# Antibody recognition of a carrier domain from mycosubtilin synthase

Target, the carrier domain of *Bacillus subtilis* mycosubtilin synthase subunit C: APRTELEKILAATWESVLGLERVGVSDHFFELGGDSIKSIQVSSRLYQAGYKFEIKHLFKYPTISELVPYVEPVT

Starting antibody Fv: VH: EVQLQQSGPELVRPGASMKISCKASGYTDTFYFMNWVKQSHGKNLEWIGLIVPEFDKISYNQKFKGKATLTVDKSSSTAYMELLSLTSEDSAVYYCARLNIPGNPERQELYWGQGTTLTVSS VL: QAVVTQESALTTSPGETVTLTCRSSTGAIADYNYVNWVQEKPDHLFTGLIGGTSYRAPGVPARFSGSLIGDKAALTITGAQTEDEAIYFCALNASSQMVFGGGTKLTVL

The predicted pose of the binder on its target:
Amino acid sequence: APRTELEKILAATWESVLGLERVGVSDHFFELGGDSIKSIQVSSRLYQAGYKFEIKHLFKYPTISELVPYVEPVT
Amino acid sequence: EVQLQQSGPELVRPGASMKISCKASGYTDTFYFMNWVKQSHGKNLEWIGLIVPEFDKISYNQKFKGKATLTVDKSSSTAYMELLSLTSEDSAVYYCARLNIPGNPERQELYWGQGTTLTVSS
Amino acid sequence: QAVVTQESALTTSPGETVTLTCRSSTGAIADYNYVNWVQEKPDHLFTGLIGGTSYRAPGVPARFSGSLIGDKAALTITGAQTEDEAIYFCALNASSQMVFGGGTKLTVL
Repeated sequence: APRTELEKILAATWESVLGLERVGVSDHFFELGGDSIKSIQVSSRLYQAGYKFEIKHLFKYPTISELVPYVEPVT
Repeated sequence: EVQLQQSGPELVRPGASMKISCKASGYTDTFYFMNWVKQSHGKNLEWIGLIVPEFDKISYNQKFKGKATLTVDKSSSTAYMELLSLTSEDSAVYYCARLNIPGNPERQELYWGQGTTLTVSS
Repeated sequence: QAVVTQESALTTSPGETVTLTCRSSTGAIADYNYVNWVQEKPDHLFTGLIGGTSYRAPGVPARFSGSLIGDKAALTITGAQTEDEAIYFCALNASSQMVFGGGTKLTVL
């Protein structure tokens, strides 16, 4: 289960985009059925939730736990 | 400023294969999405797919799986699309395009190549 | 598969405000569909205008703006100019696909 508020938001975002009921913080985005189009959708949905990140970091750090340090509040 | 220069028009016979090139100039970024788009007879636009060269990721429109193959030569900054088993339905203008990617401040650009006209004649 | 629908043609006059719309068969268009707007001028000259609903590309005139209006995406040209006569396409991301609309021919008389 996700542990922080940001991890919960990321998990919910991935669940919505990937069509999954539950995403763990160590699950790999592309192994769960993610692709380049879905990465754009993740970024856009996260932005609506008040957070931003560079998409290249999702490709480089494809688990929620790895991605968290690269996610920033939208100010 | 990035410019996308595509290879010239082609006239080919049914059943052949052909490869369109798309050379990027004025830029050395390693992370980008290169999209390919088909325009049939000057109107309908269809997304063929995209390639993410830095991570060797390719996404295809299901309709074009088996028809199109996307590759890139990173050393020359040139993307390629090969079209296989050509028929008259493949006659169209084809574009490469770099489209805006959210969350990447270096990629606040929307660039299109000039198009490559393919005519498949019987 | 989503079908994306645009007005087939619109006519405006220099100085007028005109709004082009983009509708999806699968439901309301939202920011996560990451709508793009592109302009096609004669001889296949494509210029990207808007990405991500409202982000204007560098060098695109400020008279072009993107938004969501109700269930649709919209491209608004505030103070249309004669050089804005063109075909305008929207594109959106849905279900691992990018889907283009049929294009709107804008005439500026």

The site is largely helical. It offers hydrophobic side chains (Phe30, Ile37, Ile40, Ile55, Phe59) alongside polar and charged ones, including Asp35, Gln41, Arg45, Gln48, Glu54 and Lys56. All structures and binding outcomes here are computed, not measured.

Antibody residues are marked HC (heavy chain) or LC (light chain) and numbered sequentially along each chain. Unmarked residues belong to the target. Each mutant is built on and compared with the baseline, the best design up to that point.

## 1. HC F31N + LC Y55W + LC S95R

HC Phe31, in CDR-H1, lies against Ile55, Lys56 and Phe59, while LC Tyr55 and LC Ser95 only graze Tyr47 and Gln41, respectively. The mutant is predicted to bind much more weakly and is discarded.

HC Asn31 retains only Lys56. LC Trp55 settles against Tyr47, and LC Arg95 stays peripheral. Lost hydrophobic contact at HC 31 is a plausible cause, though the changes are not separated.

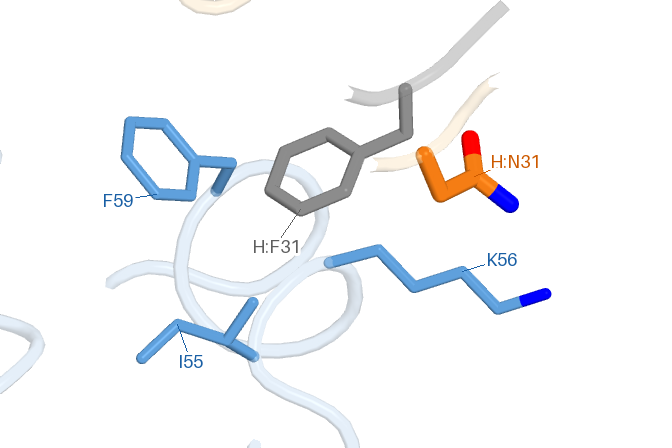
HC F31N beside Ile55, Lys56 and Phe59, with the old side chain gray, the new one orange and target residues blue. Dashes in these pictures mark polar contacts in a single prediction; a bond that most other predictions lack is treated as absent in the text.

## 2. HC V52K + HC F55I + HC K57W

All three original CDR-H2 residues touch Phe59; HC Phe55 also meets Lys60, and HC Lys57 meets Phe30. Predicted affinity decreases sharply, so the baseline stands.

The calculation finds no reliable binding arrangement. Adding a charge and reshaping two neighbors may disrupt the enclosure around Phe59.

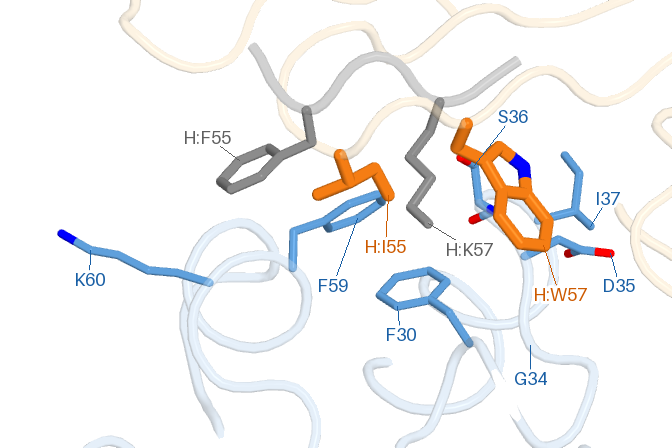
HC F55I and HC K57W, overlaid on the earlier pose near Phe30, Phe59 and Lys60.

## 3. HC N104D + LC A94I + LC S95D

HC Asn104, in CDR-H3, has no persistent target contact, and LC Ala94 and LC Ser95, in CDR-L3, just brush Gln41. Predicted binding is improved, and all three changes enter the baseline.

Neither aspartate holds a steady contact, and LC Ile94 remains marginal. Elsewhere, HC Glu106 now meets Tyr47, and LC Tyr32 gains a backbone hydrogen bond with Ser44. The benefit may be indirect, through loop positioning or overall charge, and cannot be assigned to one change.

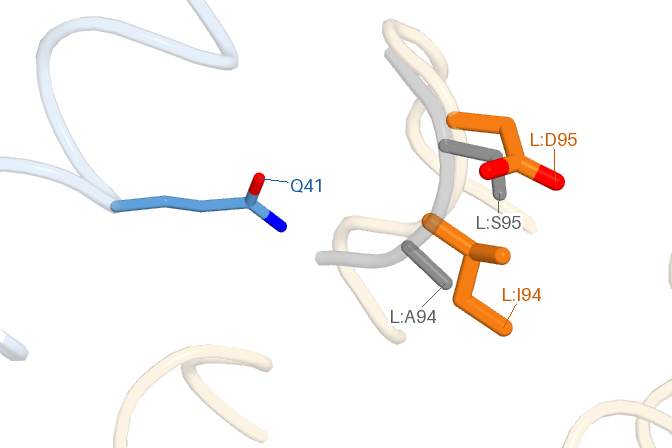
LC S95D and LC A94I near Gln41.

## 4. HC F33G

HC Phe33, in CDR-H1, contacts Ser36, Ile40 and Phe59. Its replacement is strongly disfavored by the calculation and is not kept.

No dependable pose emerges. Glycine removes the entire side chain, probably leaving a cavity where the ring bridged hydrophobic residues on two helices.

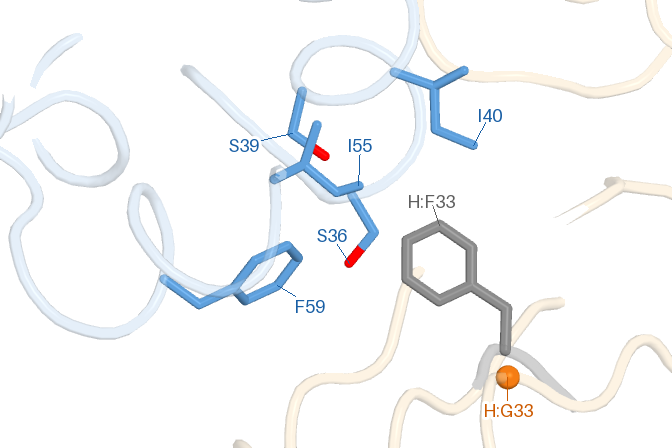
HC F33G, overlaid on the earlier pose near Ser36, Ile40 and Phe59.

## 5. HC F31L + HC F33V + HC S59T

The two phenylalanines together cover Ser36, Ile40, Ile55, Lys56 and Phe59, whereas HC Ser59 skims Asp35 and Ser36. The predicted effect is strongly negative, and the baseline is retained.

The pose is again uncertain. Leucine and valine are hydrophobic but may be too small to replace both rings. This agrees with mutant 4 without isolating HC 33.

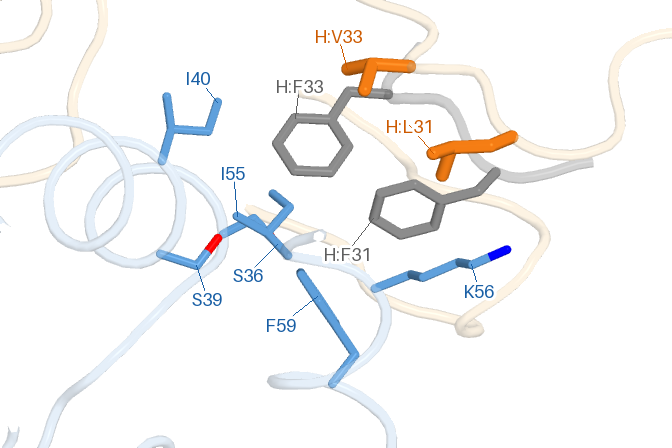
HC F33V and HC F31L, overlaid on the earlier pose near Ile40, Ile55 and Phe59.

## 6. HC F31E + HC V52F + HC G103Y

HC Phe31 and HC Val52 share Phe59, and HC Gly103 forms a backbone hydrogen bond with Ser43. This mutant is predicted to bind more weakly and is set aside.

HC Glu31 keeps Lys56 but loses Ile55 and Phe59, and sits near the similarly charged Glu54. HC Phe52 contacts Lys56 and Phe59, and HC Tyr103 reaches Lys52, while LC Tyr32 loses its Ser44 bond. Charge repulsion may outweigh the added aromatic contacts.

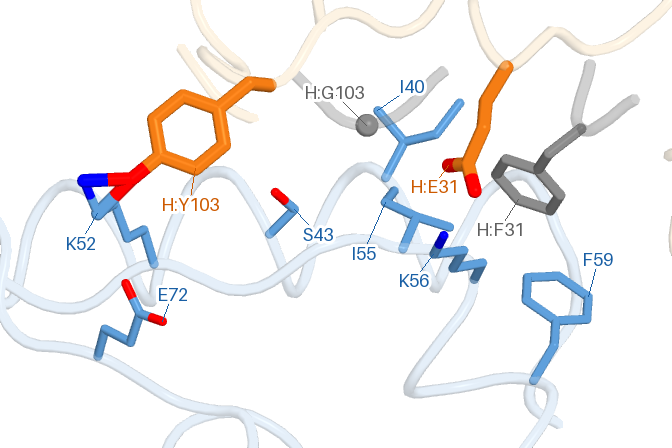
HC F31E and HC G103Y with Ser43, Lys52, Ile55, Lys56 and Phe59.

## 7. HC F31L + LC N33L + LC Y34W

HC Phe31 spans Ile55, Lys56 and Phe59. In CDR-L1, LC Asn33 has no stable contact, and LC Tyr34 rests on Ile40 and Ser44. Predicted binding is greatly reduced, so none of the changes is adopted.

HC Leu31 holds only Lys56, LC Leu33 grazes Gln41, and LC Trp34 preserves the tyrosine's contacts. HC Glu106 leaves Tyr47. Poorer coverage of Ile55 and Phe59 may contribute, as may altered CDR-L1 shape.

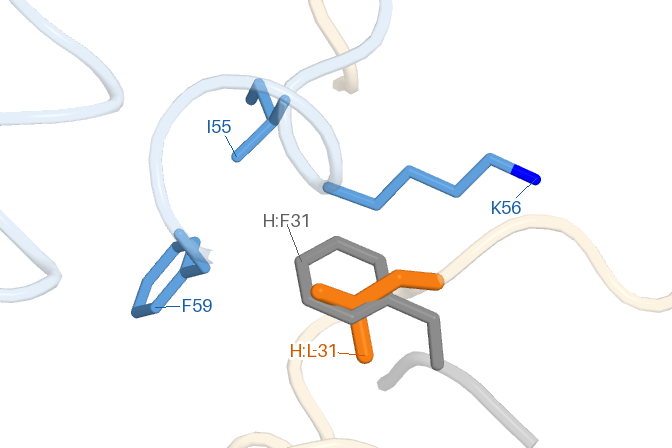
HC F31L beside Ile55, Lys56 and Phe59.

## 8. HC G103S

HC Gly103, in CDR-H3, engages Ser43 through a backbone hydrogen bond. With serine, the antibody is predicted to bind more tightly, and this becomes the baseline.

HC Ser103 lies against Glu54 instead. A small polar side chain may suit this charged neighbor while restraining a loop that glycine leaves flexible.

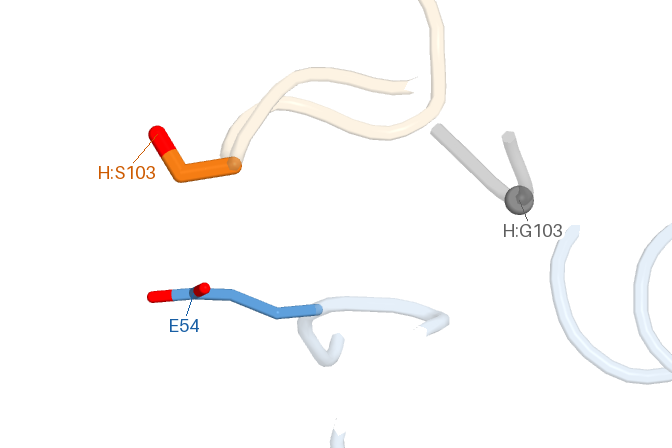
HC G103S near Glu54, with the earlier antibody overlaid on the new pose.

## 9. HC F31E

The ring contacting Ile55, Lys56 and Phe59 is now the only one replaced. Predicted affinity decreases substantially, and phenylalanine stays.

HC Glu31 hydrogen-bonds to the Lys56 backbone but gives up Ile55 and Phe59 and approaches Glu54. HC Ser103 loses Glu54, and HC Pro105 shifts from Ile55 to Tyr47. The new bond apparently cannot offset lost hydrophobic packing and charge repulsion.

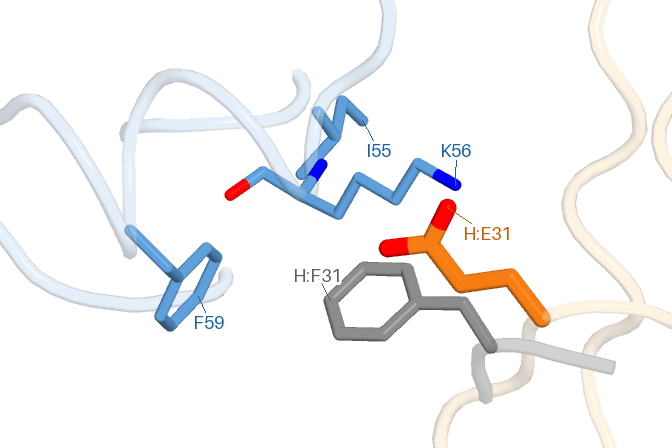
HC F31E beside Ile55, Lys56 and Phe59.

## 10. LC Y32F

LC Tyr32, in CDR-L1, leans on Arg45 and makes a backbone hydrogen bond with Ser44. Predicted binding is essentially unchanged, and the baseline stands.

Phenylalanine preserves both interactions and also touches Gln41, suggesting that the hydroxyl contributes little.

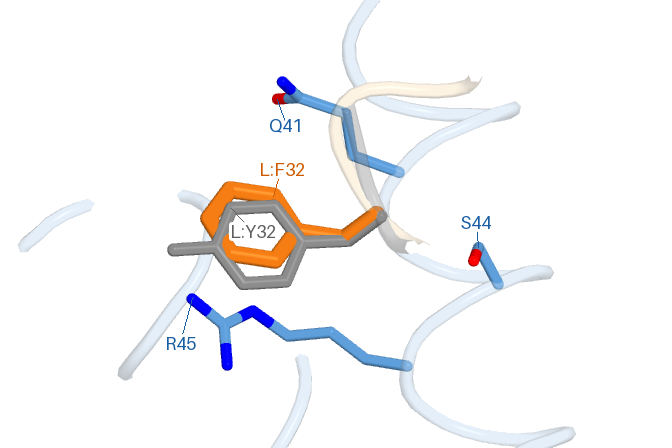
LC Y32F with Gln41, Ser44 and Arg45.

## 11. LC D31E

LC Asp31, in CDR-L1, touches and hydrogen-bonds to Gln48 and has a backbone bond with Ser44. The predicted effect is about neutral, so aspartate remains.

Glutamate loses the Gln48 hydrogen bond but keeps the other contacts. That bond is probably worth little, as is common where water competes.

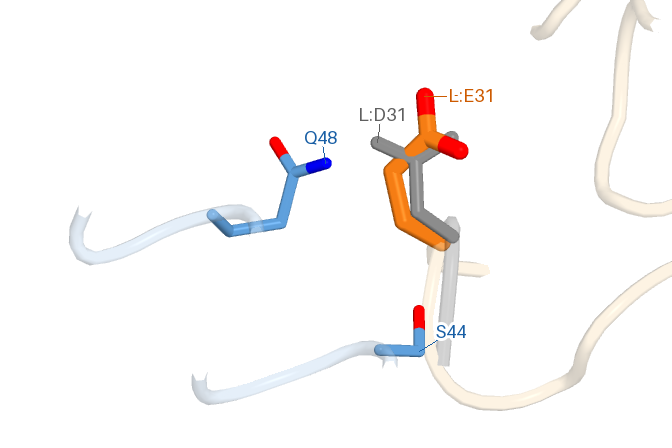
LC D31E with Ser44 and Gln48.

## 12. LC Y34F

LC Tyr34 rests on Ile40 in the current baseline. The calculation neither favors nor disfavors the change, which is not carried forward.

Phenylalanine maintains the contact, as expected if the hydroxyl is unnecessary against a nonpolar partner.

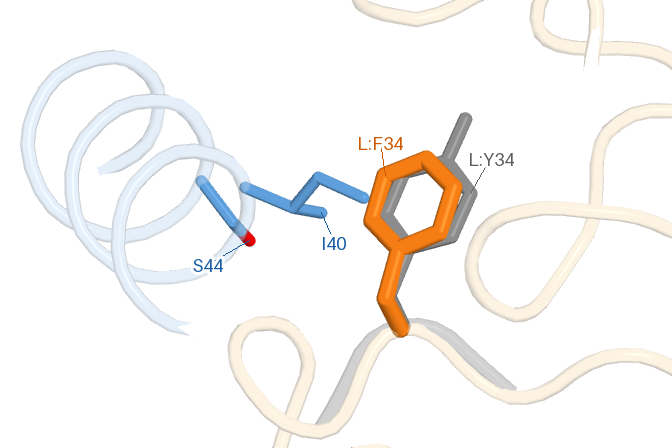
LC Y34F near Ile40 and Ser44.

## 13. LC Y34V

The same tyrosine against Ile40 gives way to a small branched residue. Predicted affinity hardly moves, and tyrosine is retained.

Valine still reaches Ile40, while the backbone bond of LC Tyr32 switches from Ser44 to Gln41. A modest hydrophobic surface seems sufficient here.

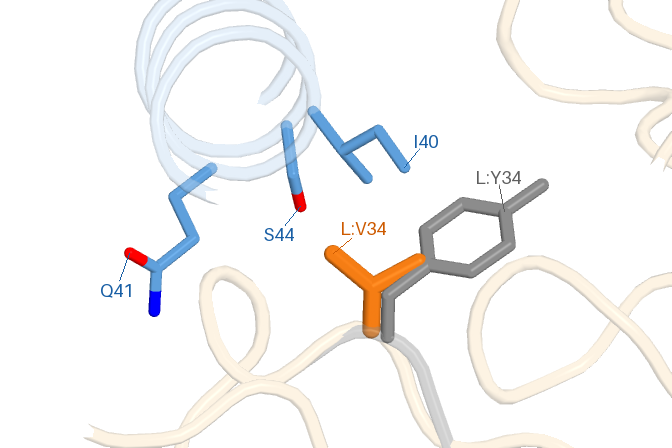
LC Y34V with Ile40, Gln41 and Ser44.

## 14. LC N93A

LC Asn93, in CDR-L3, contacts Ile37 and forms a backbone hydrogen bond with Gln41. The mutant is predicted to bind about as tightly as the baseline, which stays in place.

Alanine keeps the bond and packs against Gln41, while LC Met98 picks up Ile37. The neighbor may compensate for the shorter side chain.

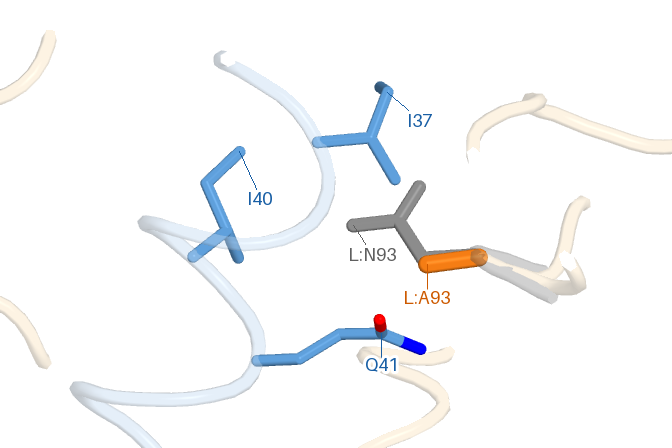
LC N93A with Ile37, Ile40 and Gln41.

## 15. HC F31L + LC D31G + LC Y34W

HC Phe31 covers Ile55, Lys56 and Phe59, LC Asp31 engages Ser44 and Gln48, and LC Tyr34 meets Ile40. Predicted binding is roughly unchanged, and the changes are not adopted.

HC Leu31 keeps Ile55 and Lys56, LC Gly31 retains only the Ser44 backbone bond, and LC Trp34 touches Ile40 and Ser44. Mutant 7 shares two of these changes but loses Ile55, which may explain the contrast. However, it also differs at LC 31, LC 33 and HC 103, so the cause remains open.

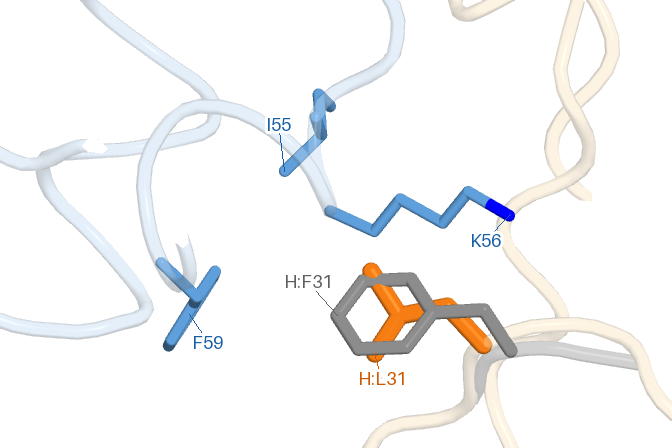
HC F31L beside Ile55, Lys56 and Phe59.

## The resulting design

The best design is mutant 8, carrying HC G103S + HC N104D + LC A94I + LC S95D. It is predicted to bind much more tightly than the starting antibody, with a confidently modelled interface.

Final sequence: VH: EVQLQQSGPELVRPGASMKISCKASGYTDTFYFMNWVKQSHGKNLEWIGLIVPEFDKISYNQKFKGKATLTVDKSSSTAYMELLSLTSEDSAVYYCARLNIPSDPERQELYWGQGTTLTVSS VL: QAVVTQESALTTSPGETVTLTCRSSTGAIADYNYVNWVQEKPDHLFTGLIGGTSYRAPGVPARFSGSLIGDKAALTITGAQTEDEAIYFCALNIDSQMVFGGGTKLTVL

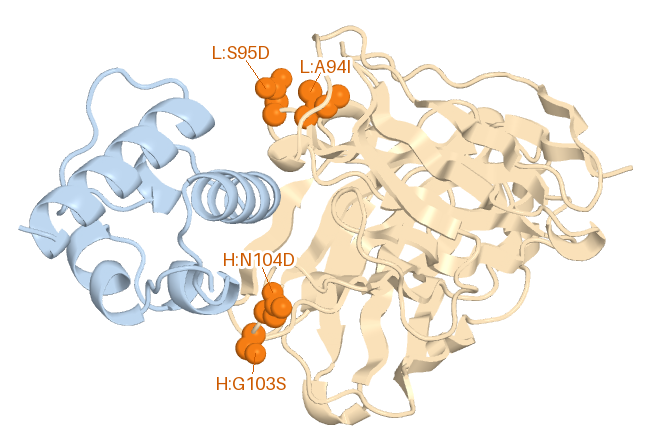
The final complex, with the target pale blue, the antibody pale orange and side chains that differ from the start as orange spheres.

## What the target wants

The predictions favor hydrophobic coverage of Ile40, Ile55 and Phe59, led by phenylalanines at HC 33 and HC 31. Leucine at HC 31 is tolerated in one combination, where it still reaches Ile55. They also favor keeping HC Val52, HC Phe55 and HC Lys57 around Phe59, although these are never varied singly.

Small, polar serine is preferred to glycine at HC 103, beside Glu54. HC Asp104, LC Ile94 and LC Asp95 are favored as a group. The other light-chain contacts are more permissive: LC 32 accepts either tyrosine or phenylalanine, LC 34 accepts hydrophobic residues of varied size, and LC 31 and LC 93 tolerate changes that preserve their backbone bonds.

The calculations argue against shrinking HC 33, placing an acid at HC 31 near Glu54, and remodelling the CDR-H2 contacts with Phe59 all at once.